# Designing a minibinder for a PilZ domain-containing protein from Acidobacteriota

Target sequence: MTKSRSQLDTSSKQGRQRRRFTRHRTDLPLTVTVLRQDGYVRLQGRCHEVAEAGLGGVISTALVSGEVVSLEFSIPDVSRPLVLRAVVRHRASFVHGFEFIGLSPEQRECILTFARPLPLVP

Starting binder sequence: SKYEFFKSIDTKDDPDIRIIVEVVIRLYEKKGGYKGFTPEDKEFFDAVFDYLKKVKEEREKKKQ

Here is the predicted structure of the unmutated complex.
């Protein structure tokens, strides 16, 4: 079962999807704002996992994959909370994966600096 | 108590339920119980309890 289509339509070096980002264990309050039929709804949850490109969170209401949401959380020793946009990438029950979109360089550095000393998720 | 309920949940075959249970148990222990909860902590903790209670009820229905 060796390479059946390794060089055909996918010969582009950009054909690799994405690198897996290192995930770090964390535990922070998380607020999710999402648009619903009757306006914006704020949902409470907890962030249990963070990476350069996204985070994992338990939210008390199931979100839909593909939704764009606003994420808000506070990093210790940072006075202003981070407010980020993200896409719901996956959901199983109340466990959600979020992929950040439109991260500013400053927000990215803030997340990386926060995550670096935290325990790794296998 | 809701804390004891969470500790009793069987998570063997459901890694997502395990994450949920771990998150709420960690919250409770980190805060030193309900008296350490903010209103937001209590709202979240109680909502997860209501959810897992429904999950357990559904599991018991399927055993019938």
């Amino acid at each position: 079962m060796t390479k059946s289509r390794s060089q055909l339509d996918t010969s582009s070096k950009q054909g690799r999807q994405r690198r897996r980002f290192t995930r770090h264990r964390t535990d922070l309050p998380l607020t999710v704002t999402v648009l619903r039929q009757d306006g914006y709804v704020r949902l409470q949850g907890r962030c249990h996992e963070v990476a350069e490109a996204g985070l994992g969170g338990v939210i008390s209401t199931a979100l839909v994959s593909g939704e764009v949401v606003s994420l808000e959380f506070s990093i210790p020793d940072v006075s202003r909370p981070l407010v980020l946009r993200a896409v719901v990438r996956h959901r199983a029950s109340f466990v959600h994966g979020f992929e950040f979109i439109g991260l500013s360089p400053e927000q990215r550095e803030c997340i990386l600096t926060f995550a670096r000393p935290l325990p790794l998720v296998p | 108590s809701k804390y004891e309920f969470f500790k009793s949940i069987d998570t063997k075959d459901d890694p997502d339920i395990r994450i949920i249970v771990e998150v709420v148990i960690r919250l409770y222990e980190k805060k030193g119980g309900y008296k350490g909860f903010t209103p937001e902590d209590k709202e979240f903790f109680d909502a997860v309890f209501d959810y897992l209670k429904k999950v357990k009820e559904e599991r018991e229905k399927k055993k019938q």

All structures and effects on binding described here come from computation, not from experiment.

## 1. Val23Glu/Glu43Ser

What happens when the starting binder, the initial reference, receives Val23Glu in helix 2 and Glu43Ser in helix 3?

Result: The variant is a poorer predicted binder. One substitution adds a charge at a hydrophobic position and the other removes a charge. Neither design can be placed reliably on the target, so contacts cannot explain the difference.

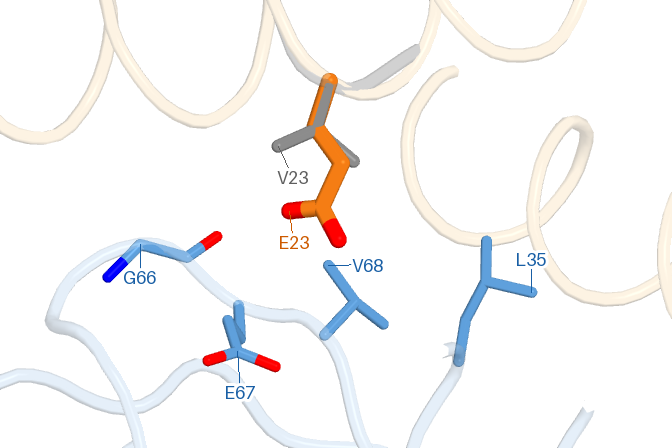
Val23Glu near target Leu35, Gly66, Glu67 and Val68, with the old binder laid onto the new pose (old side chain gray, new orange, target residues blue). Dashes in these pictures mark polar contacts in a single prediction; the text counts only contacts that most of the models share.

## 2. Leu27Tyr

How does the reference respond to Leu27Tyr in helix 2?

Result: Predicted binding is weaker. A larger, aromatic side chain replaces the leucine, but the binder's placement remains uncertain.

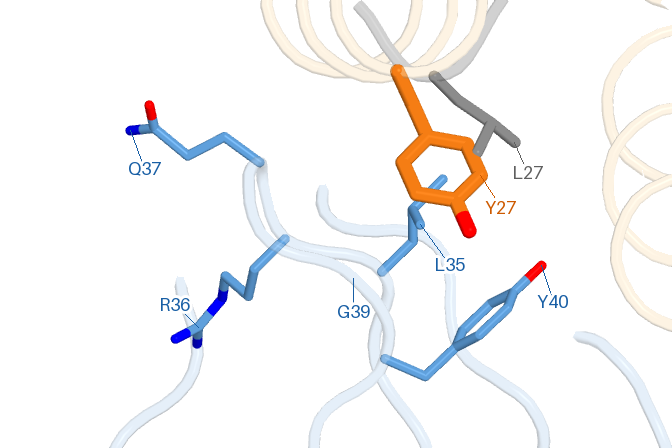
Leu27Tyr with target Leu35, Arg36, Gln37, Gly39 and Tyr40, the old binder laid onto the new pose.

## 3. Lys30Phe

What does Lys30Phe, also in helix 2, do?

Result: The substitution is computed to be unfavorable. It trades a flexible positive side chain for a hydrophobic ring, with no dependable model of the complex to show why that matters.

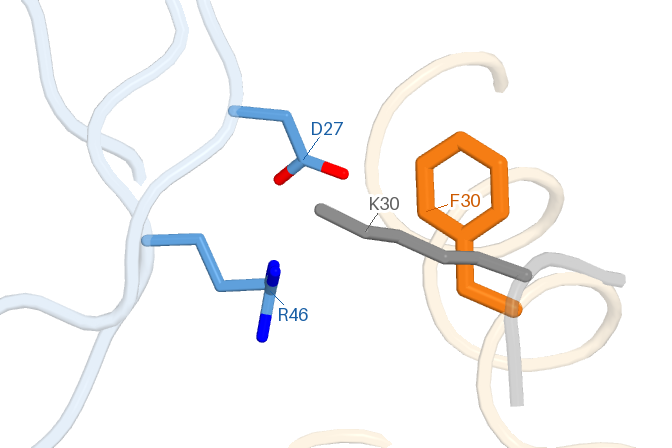
Lys30Phe with target Asp27 and Arg46.

## 4. Val23Ile/Glu40Asp

What is the effect of Val23Ile in helix 2 with Glu40Asp in helix 3?

Result: Predicted binding weakens. Both substitutions are conservative, enlarging a hydrophobic side chain and shortening an acidic one, and the binding position stays unresolved.

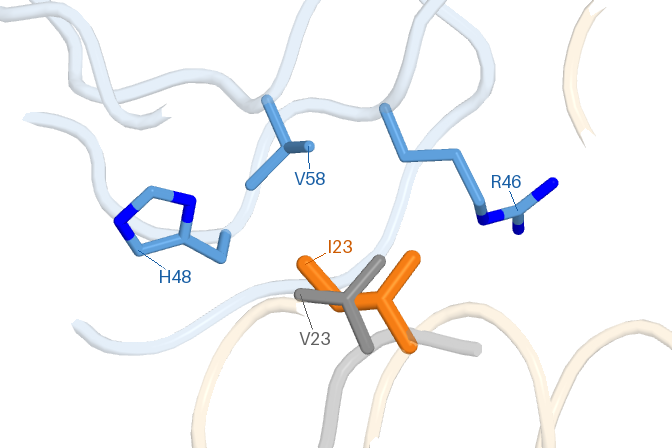
Val23Ile with target Arg46, His48 and Val58.

## 5. Ile19Tyr/Ile20Trp

How does the binder fare with Ile19Tyr/Ile20Trp in helix 2?

Result: This is a poorer predicted binder. Adjacent aromatic rings offer more surface for burial, yet no convincing interface emerges.

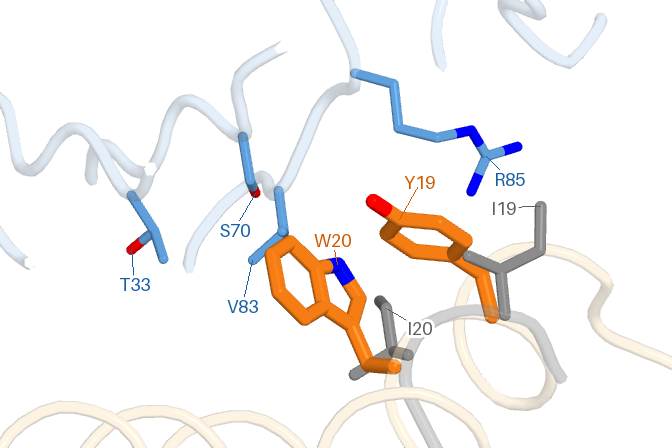
Ile19Tyr/Ile20Trp with target Thr33, Ser70, Val83 and Arg85, the old binder laid onto the new pose.

## 6. Lys30Arg/Asp41Phe

What follows from Lys30Arg in helix 2 and Asp41Phe in helix 3?

Result: The pair is computed to be unfavorable. Binder position 30 stays positive while position 41 exchanges an acid for a ring. The pose is still too doubtful to interpret, and the starting design remains the reference.

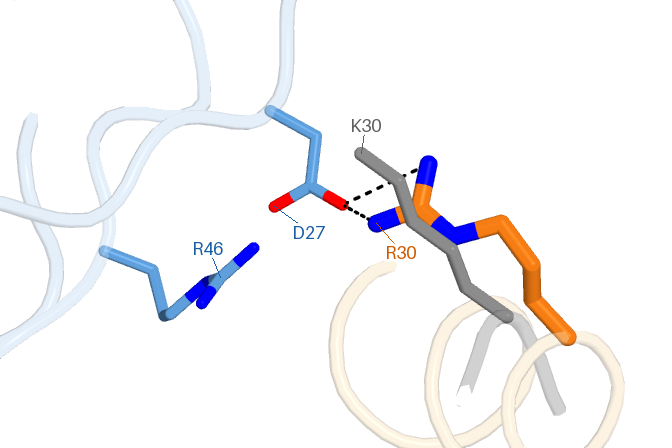
Lys30Arg with target Asp27 and Arg46.

## 7. Glu40Asn/Val48Met

What do Glu40Asn and Val48Met, both in helix 3, do together?

Result: Predicted binding is much stronger, and the binder now has a well-defined position. Its Asn40 rests against target Gln44, on a strand, while its Met48 meets target Ser60 and Phe94, both in loops.

Methionine is longer and more flexible than valine, which may let it reach the phenylalanine ring. Asparagine removes a negative charge while remaining polar enough to suit a glutamine neighbor. Either or both could explain the gain. This variant becomes the reference.

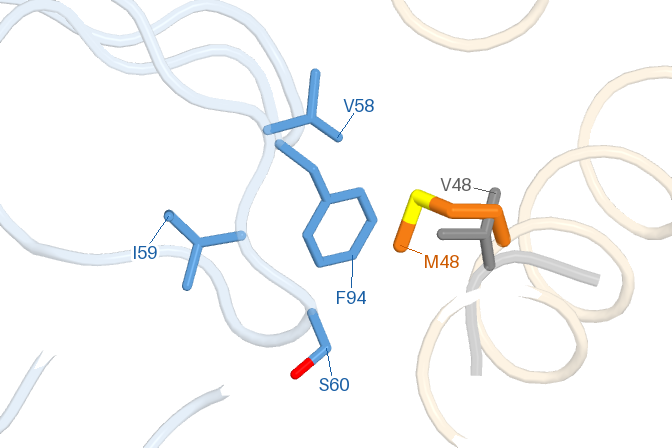
Val48Met with target Val58, Ile59, Ser60 and Phe94.

## 8. Asp41Leu/Tyr51Glu

How does Asp41Leu/Tyr51Glu in helix 3 compare with the reference?

Result: It is a far poorer predicted binder, with no reliable placement. In the reference, binder Asp41 forms a salt bridge with target Arg46, and binder Tyr51 lies against target Ser93 and Phe94. Leucine cannot pair with arginine's charge, and glutamate would bring a charge beside a hydrophobic ring. Either could be costly.

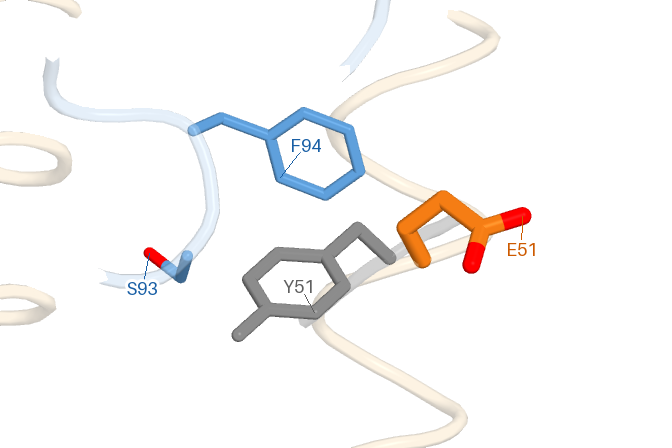
Tyr51Glu with target Ser93 and Phe94, the variant laid onto the earlier design's pose.

## 9. Ile19Val/Arg26His

What happens with Ile19Val/Arg26His in helix 2?

Result: Predicted binding is much weaker, and the pose becomes uncertain. Binder Ile19 contacts target His48 and Val95 in the reference, while binder Arg26 touches target Asp27. Valine may be too short to preserve that packing. Histidine, shorter than arginine and mostly neutral, may suit the acidic neighbor less well. Their effects cannot be separated.

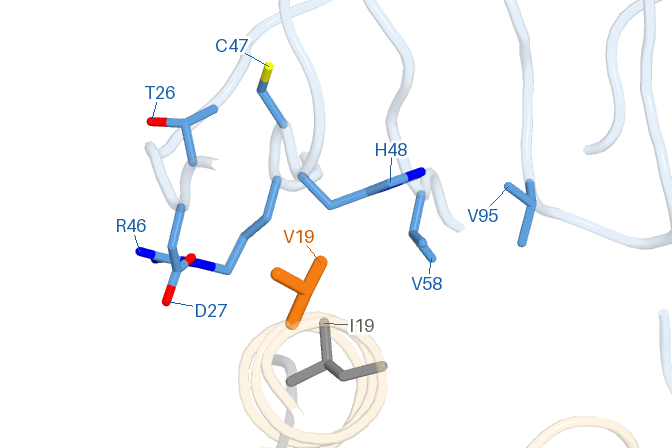
Ile19Val with target Thr26, Asp27, Arg46, Cys47, His48, Val58 and Val95.

## 10. Leu27Phe/Met48Lys

What is the outcome of Leu27Phe in helix 2 with Met48Lys in helix 3?

Result: The combination is computed to be strongly unfavorable, and the defined interface is lost. The reference sets Leu27 against target Arg46, and Met48 against target Ser60 and Phe94. A rigid ring may fit poorly in leucine's place, while lysine has methionine's reach but carries a charge that is costly to bury.

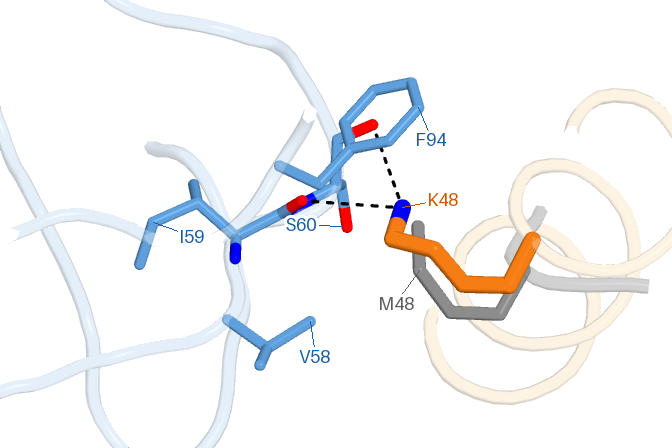
Met48Lys with target Val58, Ile59, Ser60 and Phe94.

## 11. Arg26Glu/Met48Gln

How does the reference respond to Arg26Glu in helix 2 and Met48Gln in helix 3?

Result: Predicted binding is far weaker, again without a trustworthy pose. Glutamate at binder position 26 could repel target Asp27, which the arginine touches. Glutamine would put a polar amide where methionine meets target Ser60 and Phe94. With variant 10, this suggests that position 48 needs hydrophobicity as well as length, though neither variant changes it alone.

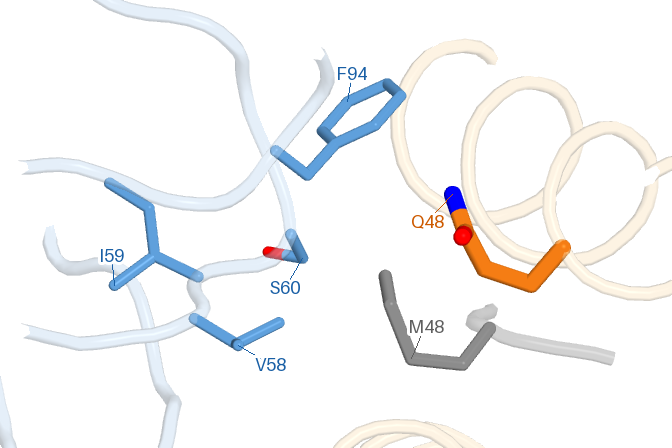
Met48Gln with target Val58, Ile59, Ser60 and Phe94.

## 12. Asp16Ser

What does Asp16Ser in helix 2 do on its own?

Result: The variant is a much poorer predicted binder and cannot be placed with confidence. In the reference, binder Asp16 touches target Ala92, a modest contact that does not readily explain so large a loss. Aspartate's charge or its greater hydrogen-bonding reach may matter.

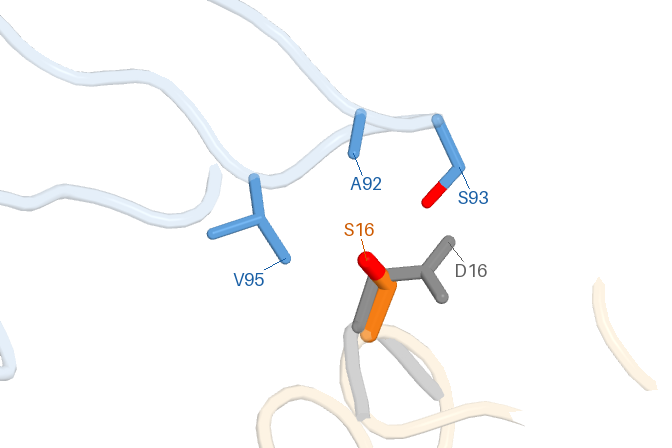
Asp16Ser with target Ala92, Ser93 and Val95, the variant laid onto the earlier design's pose.

## 13. Arg26Lys/Asp41Glu

What is the effect of Arg26Lys in helix 2 with Asp41Glu in helix 3?

Result: The pair is computed to be strongly favorable. Binder Lys26 contacts target Asp27 as arginine does, and binder Glu41 keeps the salt bridge to target Arg46. Both charges are preserved, unlike in variants 8, 9 and 11.

The slimmer lysine or the longer glutamate may fit better, but the unchanged partners do not explain the size of the gain. Both substitutions join Asn40 and Met48 in the new reference.

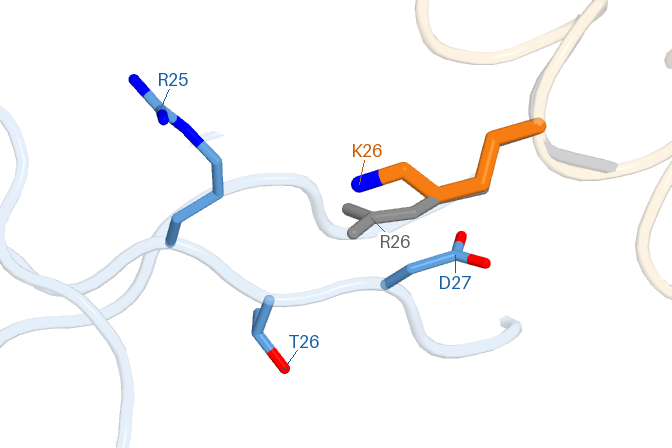
Arg26Lys with target Arg25, Thr26 and Asp27.

## 14. Tyr51Asn

How does the binder fare with Tyr51Asn in helix 3?

Result: It is a better predicted binder. Tyrosine lies against target Ser93 and Phe94, whereas asparagine keeps the Phe94 contact and forms a hydrogen bond to the backbone of target Ser60. A small, neutral amide seems to suit these loops, offering a hydrogen-bond donor that the glutamate of variant 8 lacks.

Contacts shift elsewhere too. Binder Ile20 gains target Phe94, binder Glu43 meets target Gln44, and binder Lys30 hydrogen-bonds to the backbone of target Asp27. Binder Asp16 loses a hydrogen bond to target Ser93 and its contact with target Val95. The benefit may therefore reflect a wider adjustment. Asn51 is carried forward in the reference.

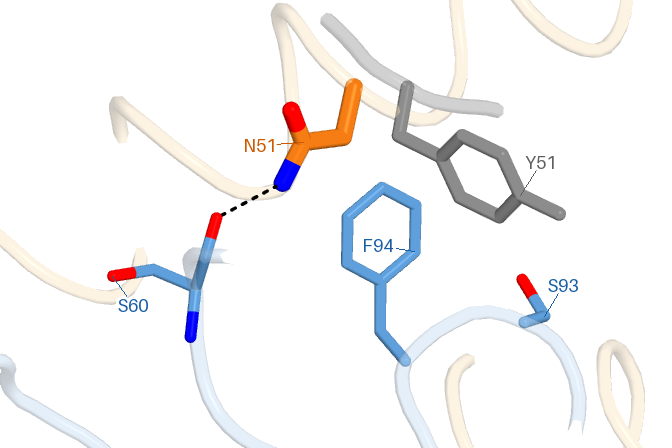
Tyr51Asn with target Ser60, Ser93 and Phe94.

## 15. Asn40Gln/Glu41Asp

What follows from Asn40Gln/Glu41Asp in helix 3?

Result: Predicted binding is essentially unchanged. The binder's longer amide still touches target Gln44, and its shorter acid still pairs with target Arg46, although binder Lys30 loses its hydrogen bond to the target Asp27 backbone. Both positions appear to tolerate a change of length, unless the two effects cancel. The reference keeps Asn40 and Glu41.

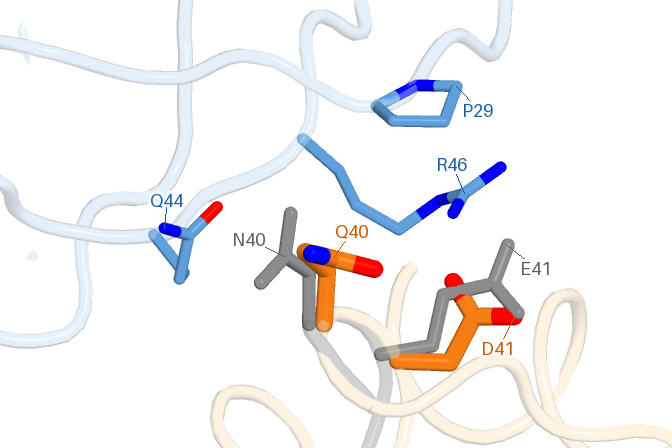
Asn40Gln/Glu41Asp with target Pro29, Gln44 and Arg46.

## 16. Leu27Tyr/Phe44Tyr

What happens with Leu27Tyr in helix 2 and Phe44Tyr in helix 3?

Result: Predicted binding is much weaker. Binder Tyr27 contacts target Arg46, as leucine does. Binder Phe44 lies over target Gln44, Gly45, Arg46 and Val58; tyrosine keeps the first three, hydrogen-bonds to the Val58 backbone and reaches target Ile59 and Ser60. Binder Glu43 loses contact with target Gln44.

The added contacts do not explain the loss. Burying the new hydroxyl at position 44 may cost more than its hydrogen bond returns, or a ring may fit badly at position 27, consistent with variants 2 and 10. Neither substitution is kept.

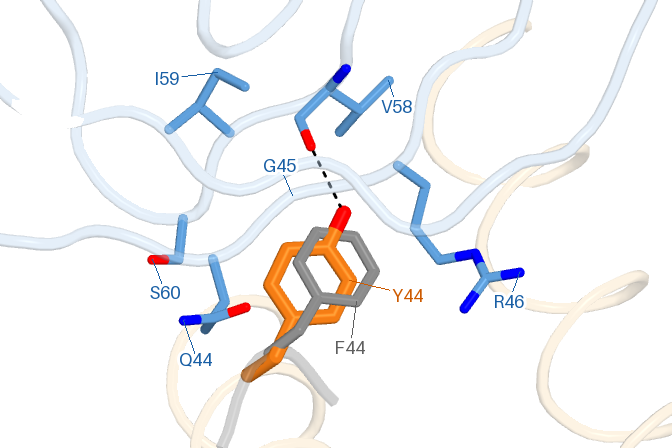
Phe44Tyr with target Gln44, Gly45, Arg46, Val58, Ile59 and Ser60.

## What the target asks of a binder

The best design is variant 14, Arg26Lys/Glu40Asn/Asp41Glu/Val48Met/Tyr51Asn. It is a far better predicted binder than the start, with a confidently modelled interface.

Final binder sequence: SKYEFFKSIDTKDDPDIRIIVEVVIKLYEKKGGYKGFTPNEKEFFDAMFDNLKKVKEEREKKKQ

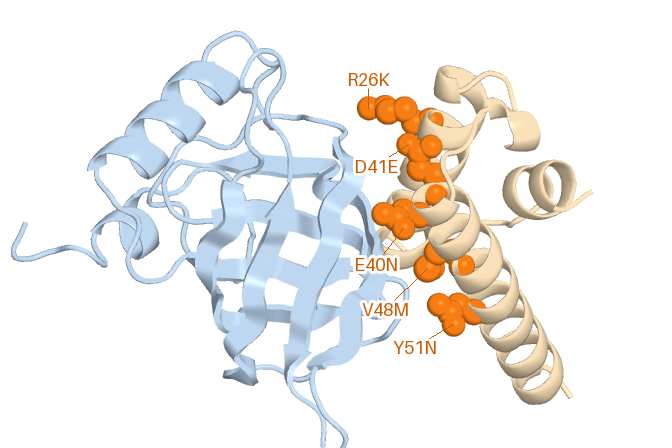
The whole final complex, with the target pale blue, the binder pale orange and side chains that differ from the start as orange spheres.

The predictions favor a hydrophobic center built from binder helices 2 and 3. Binder Ile19, Ile20 and Val23 together cover target Arg46, His48, Val58, Phe94 and Val95, and binder Leu27 leans on Arg46. Binder Phe44 lies along the target strand from Gln44 to Arg46, while a long, nonpolar Met48 reaches target Val58, Ser60 and Phe94.

Around this center, they favor an acid at binder position 41 for target Arg46, a neutral amide at 40 beside target Gln44, and asparagine at 51 for the target Ser60 backbone. Binder Asp16 is worth keeping beside target Ala92. Binder Lys26 and Lys30 face target Asp27, with Lys30 forming a salt bridge and a backbone hydrogen bond, though it also sits near the like charge of target Arg46.

The predictions disfavor serine at binder position 16 and rings at 27. They also argue against polar or charged residues at 48, losing the positive charge at 26 or the acid at 41, shortening Ile19 and adding a hydroxyl to Phe44, although each of these is seen only alongside another substitution.